A nanobody against an Ancylostoma ankyrin repeat protein

Target, an ankyrin repeat protein from Ancylostoma: MVDQQDNNQETPMHLVCHNGYMEAVSLLHEFGARLDILDEEERVSLHRAASEGQTAVVRQLVKWDKRLMVHKDEHGNTPLHLAAEYGKGLCYE

Starting nanobody (VHH): EVQLVESGGGLVQAGGSLRLSCVASGITVSTAIIAWYRQPPGNERDWVATINGEQIKYADSVKGRFTVSRDNAKNTLYLQMNSLEPEDTATYYCWDLVRDIWGQGTLVTVSS

Modelled complex:
């Protein structure tokens, strides 16, 4: 399953977004990978990309579904909060 | 430890067929998302095909000639290559795209 979760409730999309694997992100999306599945910290894949400063991935995810930018994790942080907190300079709308 | 090992490459005449194998250890091929790539001599890697569960997608250049299958009991992925052309000459790799693990590759040479 393209969205099969591991022991931390992470999907393949969470993992490749965290690591910035743009080619894998695109391939998974072509296979219908959802962008809204929550891992054990209530994070979507965009949180994972933003927290690691994966700028190219962040831009692509926002282009596919901008509403993910307002999703709050278990601590109330949006992807934008995580990008700013880690000093990655991810400025987007 | 996750490893992917390709085999089955060799010299074949145009119009011929080869079957490549990708043997996995440390992961289960039936639940992994694995792609075949190839790198022609002196050129960039090209995507060939990706298998994800029962879904398989192919590059336009190989559709109808190449088929991906797997044998779960042997934890092995196959690439059946038919109607080979000299342009198919390349080193063929399998890649676990989630874990970013590549095999060492197997050389396929297609002669006229």
């Amino acid at each position: 399953m393209v969205d099969q979760q591991d022991n931390n409730q992470e999907t393949p999309m969470h993992l490749v977004c965290h690591n910035g694997y743009m080619e894998a992100v695109s391939l998974l999306h072509e296979f219908g990978a959802r962008l809204d599945i929550l891992d054990e910290e209530e994070r979507v894949s965009l949180h994972r990309a933003a927290s690691e400063g994966q700028t190219a991935v962040v831009r692509q995810l926002v282009k596919w579904d901008k509403r993910l930018m307002v999703h709050k994790d278990e601590h109330g942080n949006t992807p934008l909060h995580l990008a700013a907190e880690y000093g990655k300079g991810l400025c987007y709308e | 430890e996750v490893q992917l090992v390709e085999s089955g490459g060799g010299l074949v005449q145009a119009g011929g067929s080869l079957r490549l194998s990708c043997v996995a250890s440390g992961i289960t091929v039936s639940t992994a998302i694995i792609a075949w790539y190839r790198q022609p001599p002196g050129n960039e890697r090209d995507w060939v095909a990706t298998i994800n569960g029962e879904q398989i997608k192919y590059a336009d250049s190989v559709k109808g000639r190449f088929t991906v299958s797997r044998d779960n009991a042997k934890n092995t992925l196959y690439l059946q290559m038919n109607s080979l052309e000299p342009e198919d000459t390349a080193t063929y790799y399998c890649w676990d795209l989630v874990r970013d693990i590549w095999g060492q590759g197997t050389l396929v040479t297609v002669s006229s």

The site was a largely hydrophobic, helical surface. From the binder's CDR3, L97 lay against target A24, L27 and L28, V98 against target P12 and L15, W95 against target A24, and D100 against target Y21. In CDR2, T50, N52, Q55 and K57 gathered around target F31, with K57 also reaching target E30. I33 in CDR1 touched target P12. From the framework, Y37 hydrogen-bonded to target E23 and W47 rested on target L27.

Residues are numbered sequentially along each chain, not by an antibody scheme, and all edits were to the binder. Every structure and binding effect described here was computed, and none was measured in an experiment.

1. With I33Y, the binder was predicted to hold the target more loosely than the starting design did. The CDR1 isoleucine had touched target P12, whereas the tyrosine variant could not be placed reliably on the target. The larger ring may have been hard to accommodate in this sequence, and the edit was dropped.

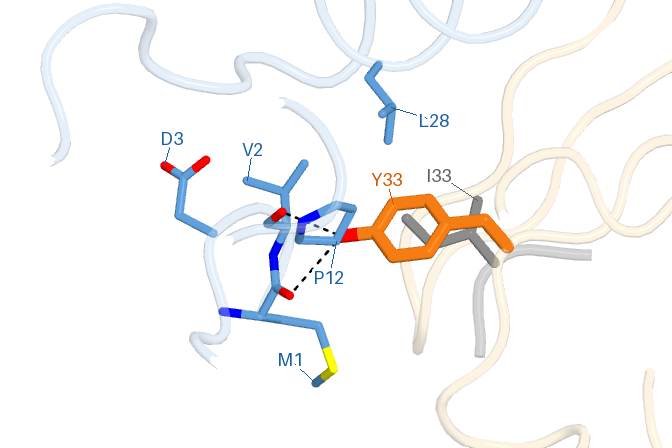
I33Y near target M1, V2, P12 and L28, with the old side chain in gray, the new one in orange and target residues in blue. In every panel, a dashed line is a polar contact in that particular model; the text goes by what most predictions agree on, which may be fewer bonds.

2. L97F weakened predicted binding. The CDR3 leucine had sat against target A24, L27 and L28, in the middle of the site. Phenylalanine is also hydrophobic but is broader and more rigid, and no dependable complex emerged to show how it fitted. The starting design stayed in place.

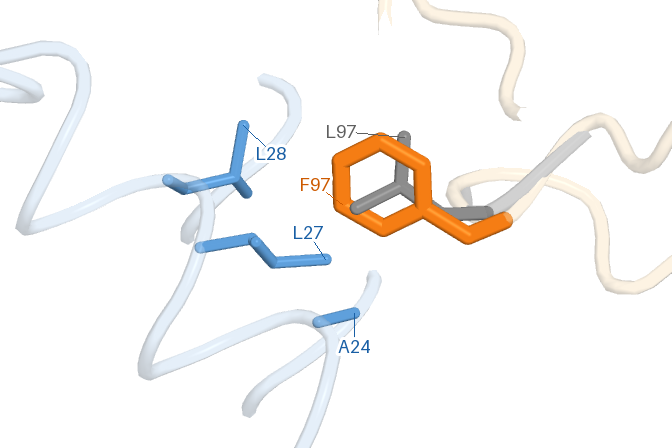
L97F beside target A24, L27 and L28.

3. On evaluation, I56V+D100N was predicted to bind more strongly than the starting design. Position 56 in CDR2 made no lasting target contact with either side chain. N100 lay against target Y21 as the aspartate had, and binder V98 gained a contact with target V16. Removing a negative charge beside a hydrophobic surface may have helped, but the two edits were not separated. Both were carried forward in the new best design so far.

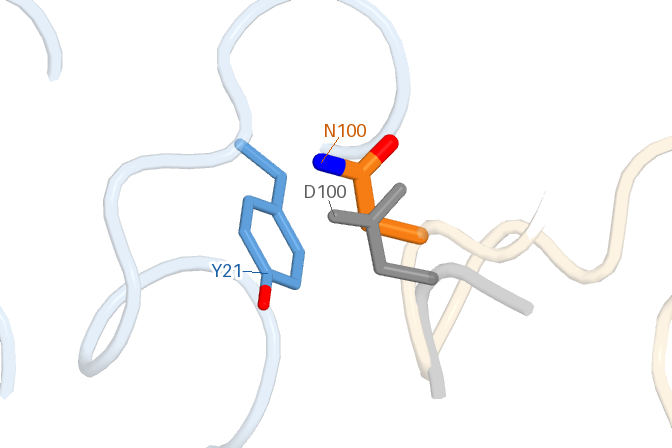
D100N beside target Y21.

4. One would have expected the L97F+N100F variant, from the modelling, to bind far more weakly than the best design so far. L97 had covered target A24, L27 and L28, and N100 had met target Y21. With a phenylalanine at both CDR3 positions, the binder had no well-defined placement, so the contacts could not apportion the loss. Neither edit was kept.

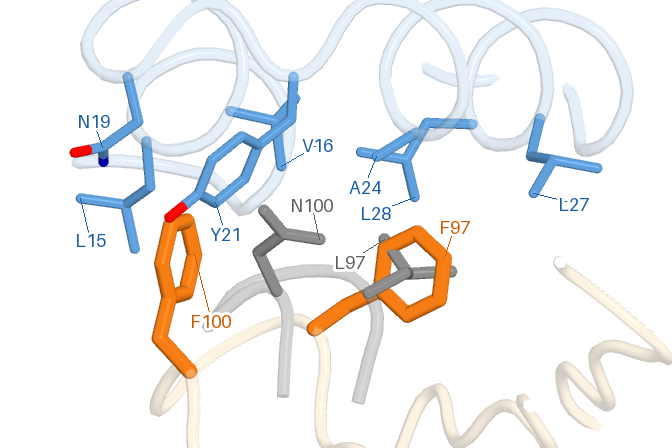
L97F+N100F among target L15, V16, Y21, A24, L27 and L28.

5. The binder bearing L97F+V98W fell far short of the best design so far in predicted binding. V98 had fitted against target P12, L15 and V16, next to the patch under binder L97. Enlarging both neighbours may have overfilled the centre of the interface, though the modelled complex was too uncertain to confirm it. The candidate was set aside.

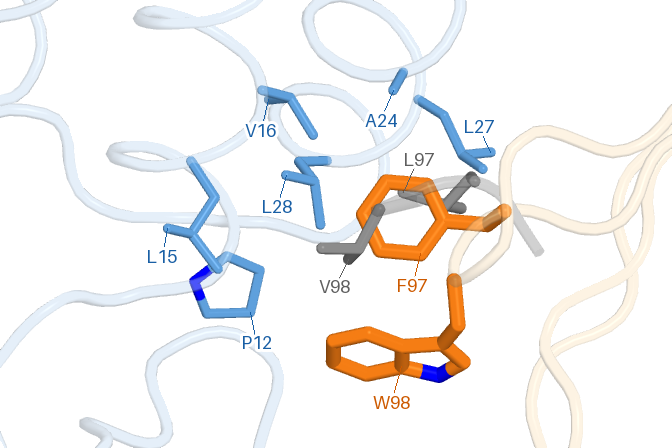
L97F+V98W with target P12, L15, V16, A24, L27 and L28.

6. When I33Y went onto the I56V+D100N background, the best design so far remained the better predicted binder. The tyrosine kept the contact with target P12 and added a hydrogen bond to the backbone of target M1, but binder V98 lost target V16. The new bond may have come at the expense of CDR3 packing.

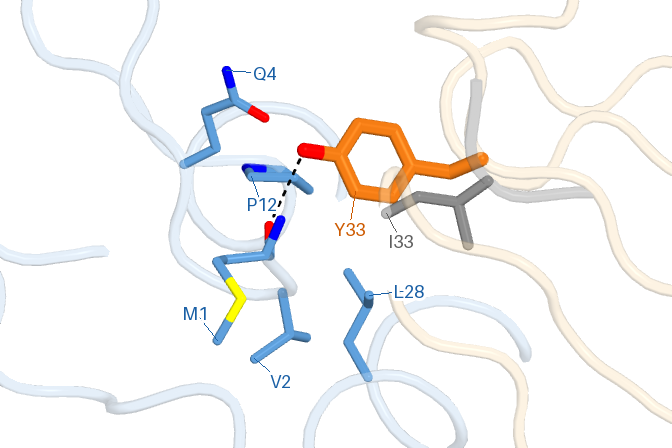
I33Y with target M1, V2, Q4, P12 and L28.

7. With N100E, predicted binding was far looser than for the best design so far, and the edit was dropped. The asparagine had rested on target Y21, while the glutamate variant found no convincing position on the target. Together with candidate 3, this suggested that a negative charge was unwelcome here, although glutamate's extra length could also have mattered.

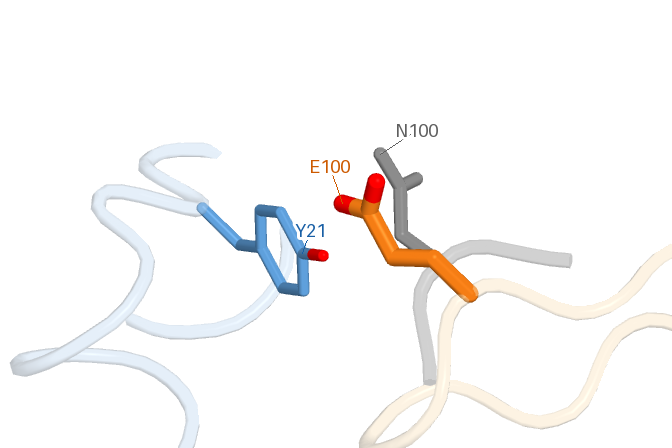
N100E beside target Y21.

8. L97F, alone on the I56V+D100N background, greatly weakened predicted binding and was not kept. The leucine's packing on target A24, L27 and L28 gave way to an uncertain complex. Since this edit sufficed for a large loss, candidates 4 and 5 said little about N100F or V98W themselves.

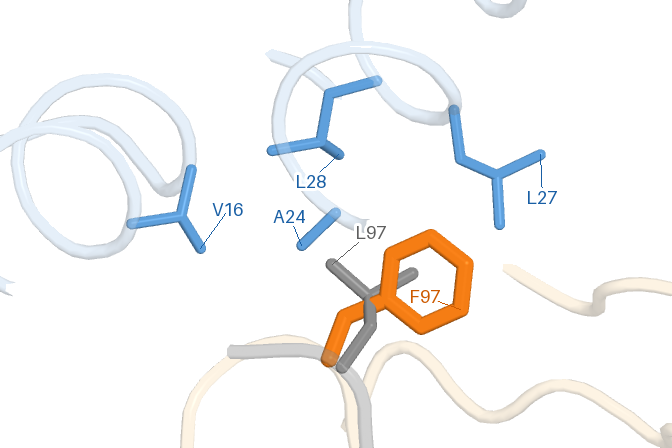
L97F, overlaid on the earlier design's pose, with target V16, A24, L27 and L28.

9. Once evaluated, N52V was predicted to bind far more strongly than the best design so far. In that design the CDR2 asparagine only grazed target M1, V2 and F31, whereas valine packed against target V2 and F31. Binder I33 also gained target L28, while V98 lost target V16. A compact hydrocarbon probably suited these nonpolar neighbours better than an amide, which is costly to bury without hydrogen-bond partners. N52V was carried forward.

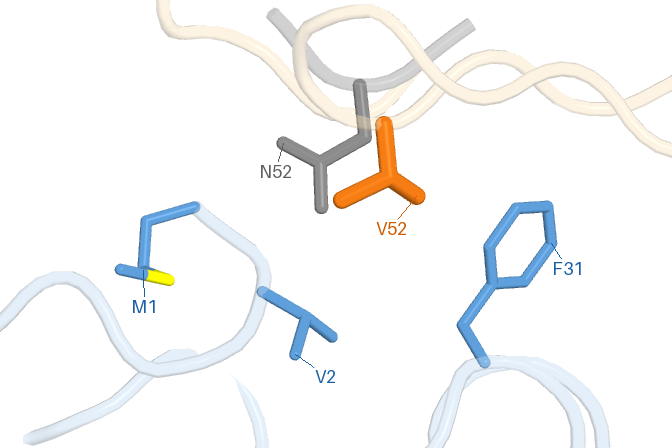
N52V among target M1, V2 and F31.

10. The T50V variant was expected to bind more weakly than the best design so far. Valine kept the threonine's contact with target F31 and added target L27, but binder I33 lost target L28. The two side chains are nearly the same shape, so the hydroxyl may have had a role that the target contacts did not reveal. T50 was retained.

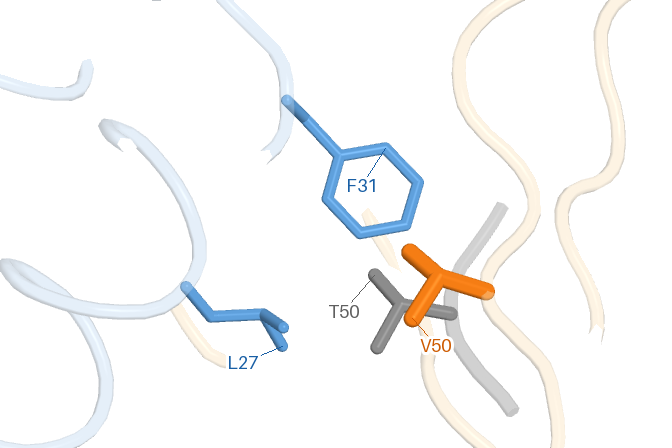
T50V beside target L27 and F31.

11. The binder bearing V52F+R99H underperformed the best design so far by a wide predicted margin. F52 touched target V2 but no longer F31, binder Q55 also lost target F31, and binder I33 lost target L28. Position 99 in CDR3 only brushed target Y21 before and after. The contacts pointed to an oversized ring at 52, though R99H could not be excluded. Both edits were dropped.

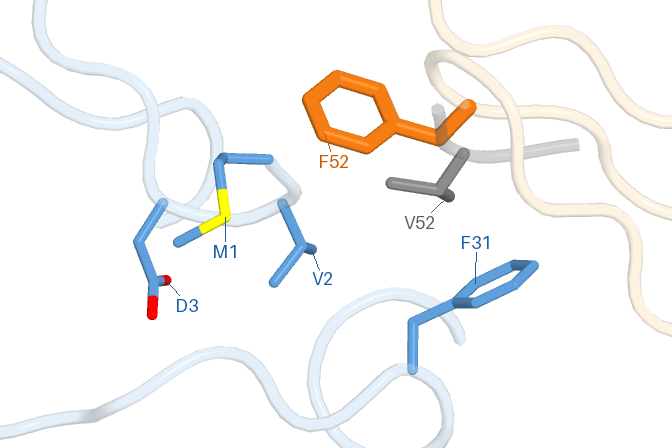
V52F with target M1, V2, D3 and F31.

12. When I33Y went onto the background containing V52, the best design so far was surpassed in predicted binding. Tyrosine gave up the isoleucine's contact with target L28, kept target P12, added target V2 and hydrogen-bonded to the backbone of target M1. Binder V98 regained target V16. The only difference from candidate 6 was N52V, so the valine, which also touched target V2, apparently let the tyrosine make its bond without disturbing CDR3. I33Y was carried forward.

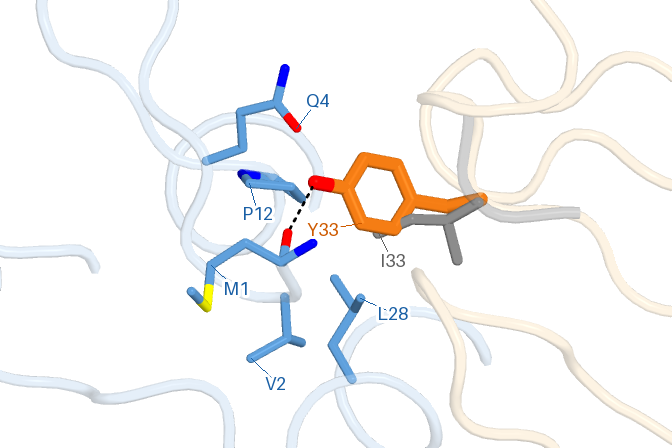
I33Y near target M1, V2, Q4, P12 and L28.

13. With G53E+L97I, the binder was computed to hold the target far more loosely than the best design so far. G53 in CDR2 had scarcely met target M1, while E53 packed against it and bonded to its backbone. Binder Y33 gained target L28, and K57 bonded to the backbone of target E30. I97, however, kept target A24 and L27 but lost L28. Poorer central packing or the loss of glycine's flexibility may have outweighed the additions, and neither edit was kept.

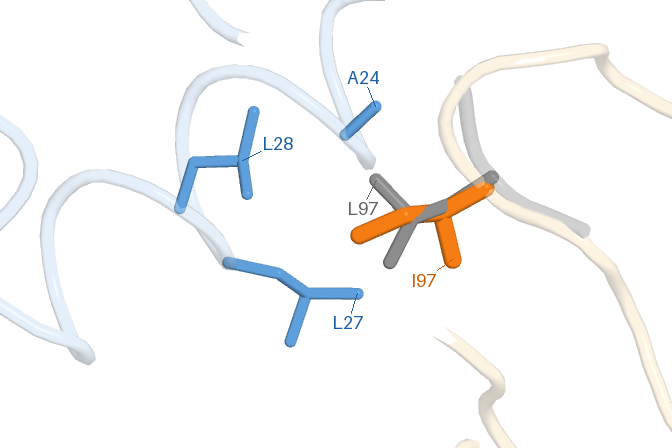
L97I beside target A24, L27 and L28.

14. Q55E+L97F improved predicted binding, and the pair was carried forward. E55 lay against target F31 as the glutamine had, and F97 covered target A24, L27 and L28 as the leucine had. Binder Y33 lost target V2 and W95 lost target A24, so the contacts did not explain the gain. Y33 and V52 may have steadied the binder enough to accept a ring that had failed earlier, but Q55E came with it and could have been responsible.

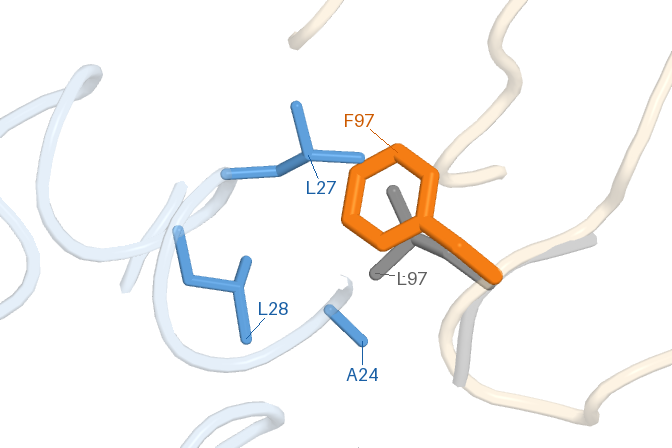
L97F with target A24, L27 and L28.

15. On evaluation, F97Y was predicted to bind far more weakly than the best design so far. Both rings touched target A24, L27 and L28. The likely cost was the added hydroxyl, since none of those side chains could offer it a hydrogen bond. F97 was retained.

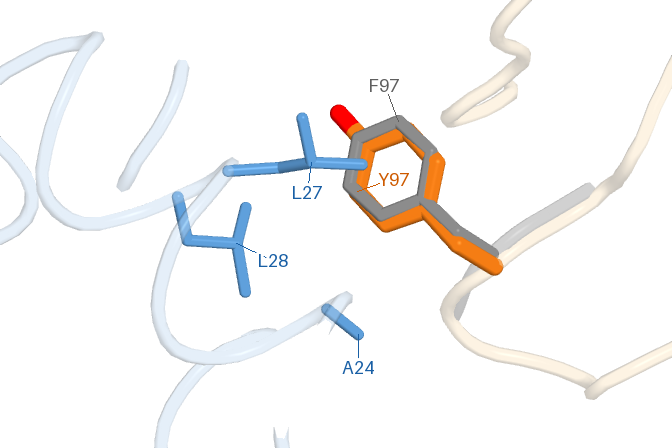
F97Y beside target A24, L27 and L28.

16. One would have expected the K57Y variant, as modelled, to bind far more weakly than the best design so far. The CDR2 lysine had lain against target F31, and the tyrosine variant gave no trustworthy complex. Lysine's flexible chain, or its positive charge near target E30, may have been needed. The edit was dropped.

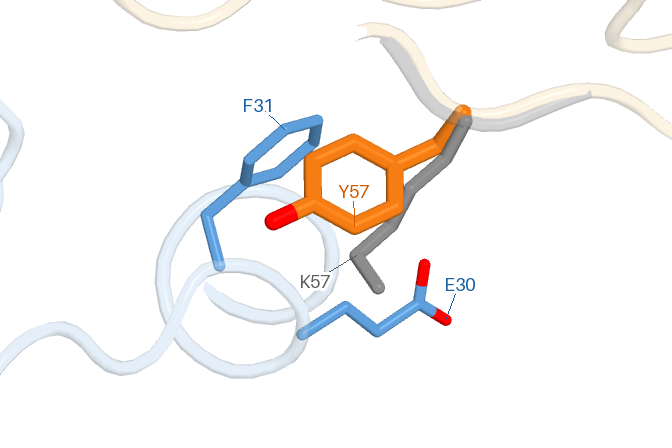
K57Y, overlaid on the earlier design's pose, with target E30 and F31.

17. The binder bearing K57V+F97M did far worse in predicted binding than the best design so far and was set aside. It replaced both the lysine on target F31 and the ring on target A24, L27 and L28, and its placement was unresolved. The loss fitted a need for K57, but flexible methionine at 97 could equally have contributed.

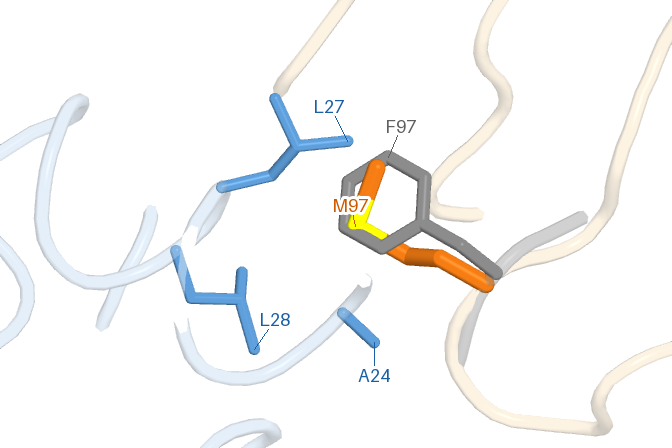
F97M beside target A24, L27 and L28.

18. When T31I+T50F was introduced, the best design so far remained much the better predicted binder. In CDR1, T31 had only skimmed target M1, and I31 made no stable contact. Position 50 left target F31 for target L27 and L28. Binder V52 and E55 traded target F31 for M1, W47 picked up target F31, and Y33 lost its bond to target M1. This rearrangement suggested that the ring at 50 had displaced CDR2, though that edit was not tested alone.

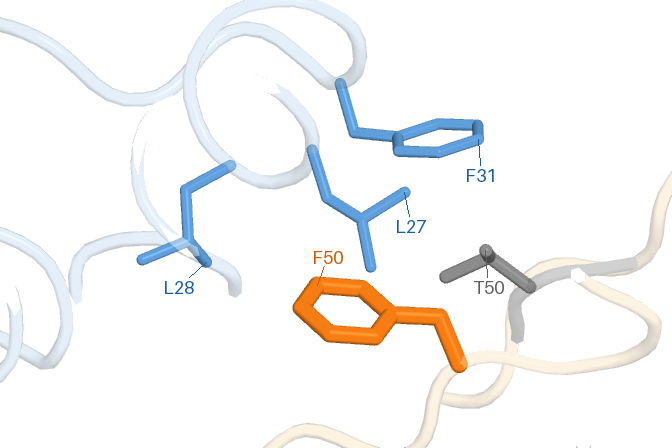
T50F with target L27, L28 and F31.

19. With V56I+K57Y, predicted binding was far looser than for the best design so far. V56 had made no lasting contact, K57 had touched target F31, and the variant could not be positioned with confidence. Restoring the original isoleucine at 56 did not rescue K57Y, and neither edit was kept.

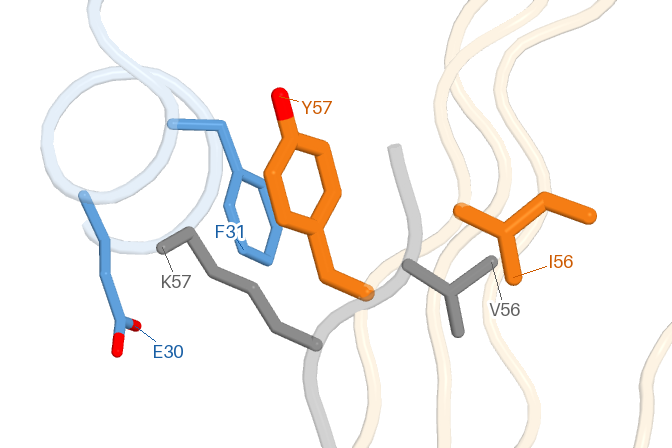
V56I+K57Y with target E30 and F31.

The best design overall was candidate 14, which carried I33Y+N52V+Q55E+I56V+L97F+D100N. It had a confidently modelled interface and was predicted to bind far better than the starting design.

Final sequence: EVQLVESGGGLVQAGGSLRLSCVASGITVSTAYIAWYRQPPGNERDWVATIVGEEVKYADSVKGRFTVSRDNAKNTLYLQMNSLEPEDTATYYCWDFVRNIWGQGTLVTVSS

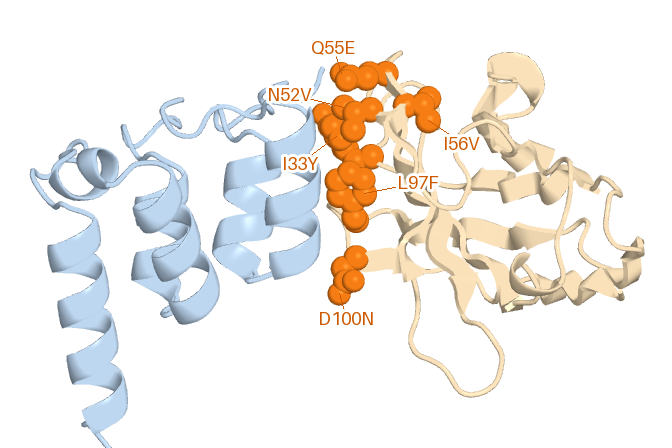
The whole final complex, with the target in pale blue, the binder in pale orange and the side chains that differ from the start as orange spheres.

For this target, the predictions favored a hydrophobic CDR3 centre, with F97 on target A24, L27 and L28 and V98 on target P12, L15 and V16. Tyrosine at 97 was strongly disfavored. Phenylalanine succeeded only alongside Y33, V52 and E55, and leucine was preferred in the earlier backgrounds. Beside target Y21, designs with neutral N100 fared better than those with an acidic residue. Binder Y37 and W95 met target E23 in the final design, but neither was varied.

Around target F31, the predictions favored small, polar T50, compact, nonpolar V52 and long, positive K57, with glutamine or glutamate at 55. N52V, bridging target V2 and F31, gave the clearest single gain, and only with it in place did Y33 and its bond to the backbone of target M1 pay off. Every candidate with an aromatic residue at 50, 52 or 57 fared much worse. Extra contacts alone were a poor guide to predicted binding, and an edit that failed in one background was sometimes favored once other interface positions had changed.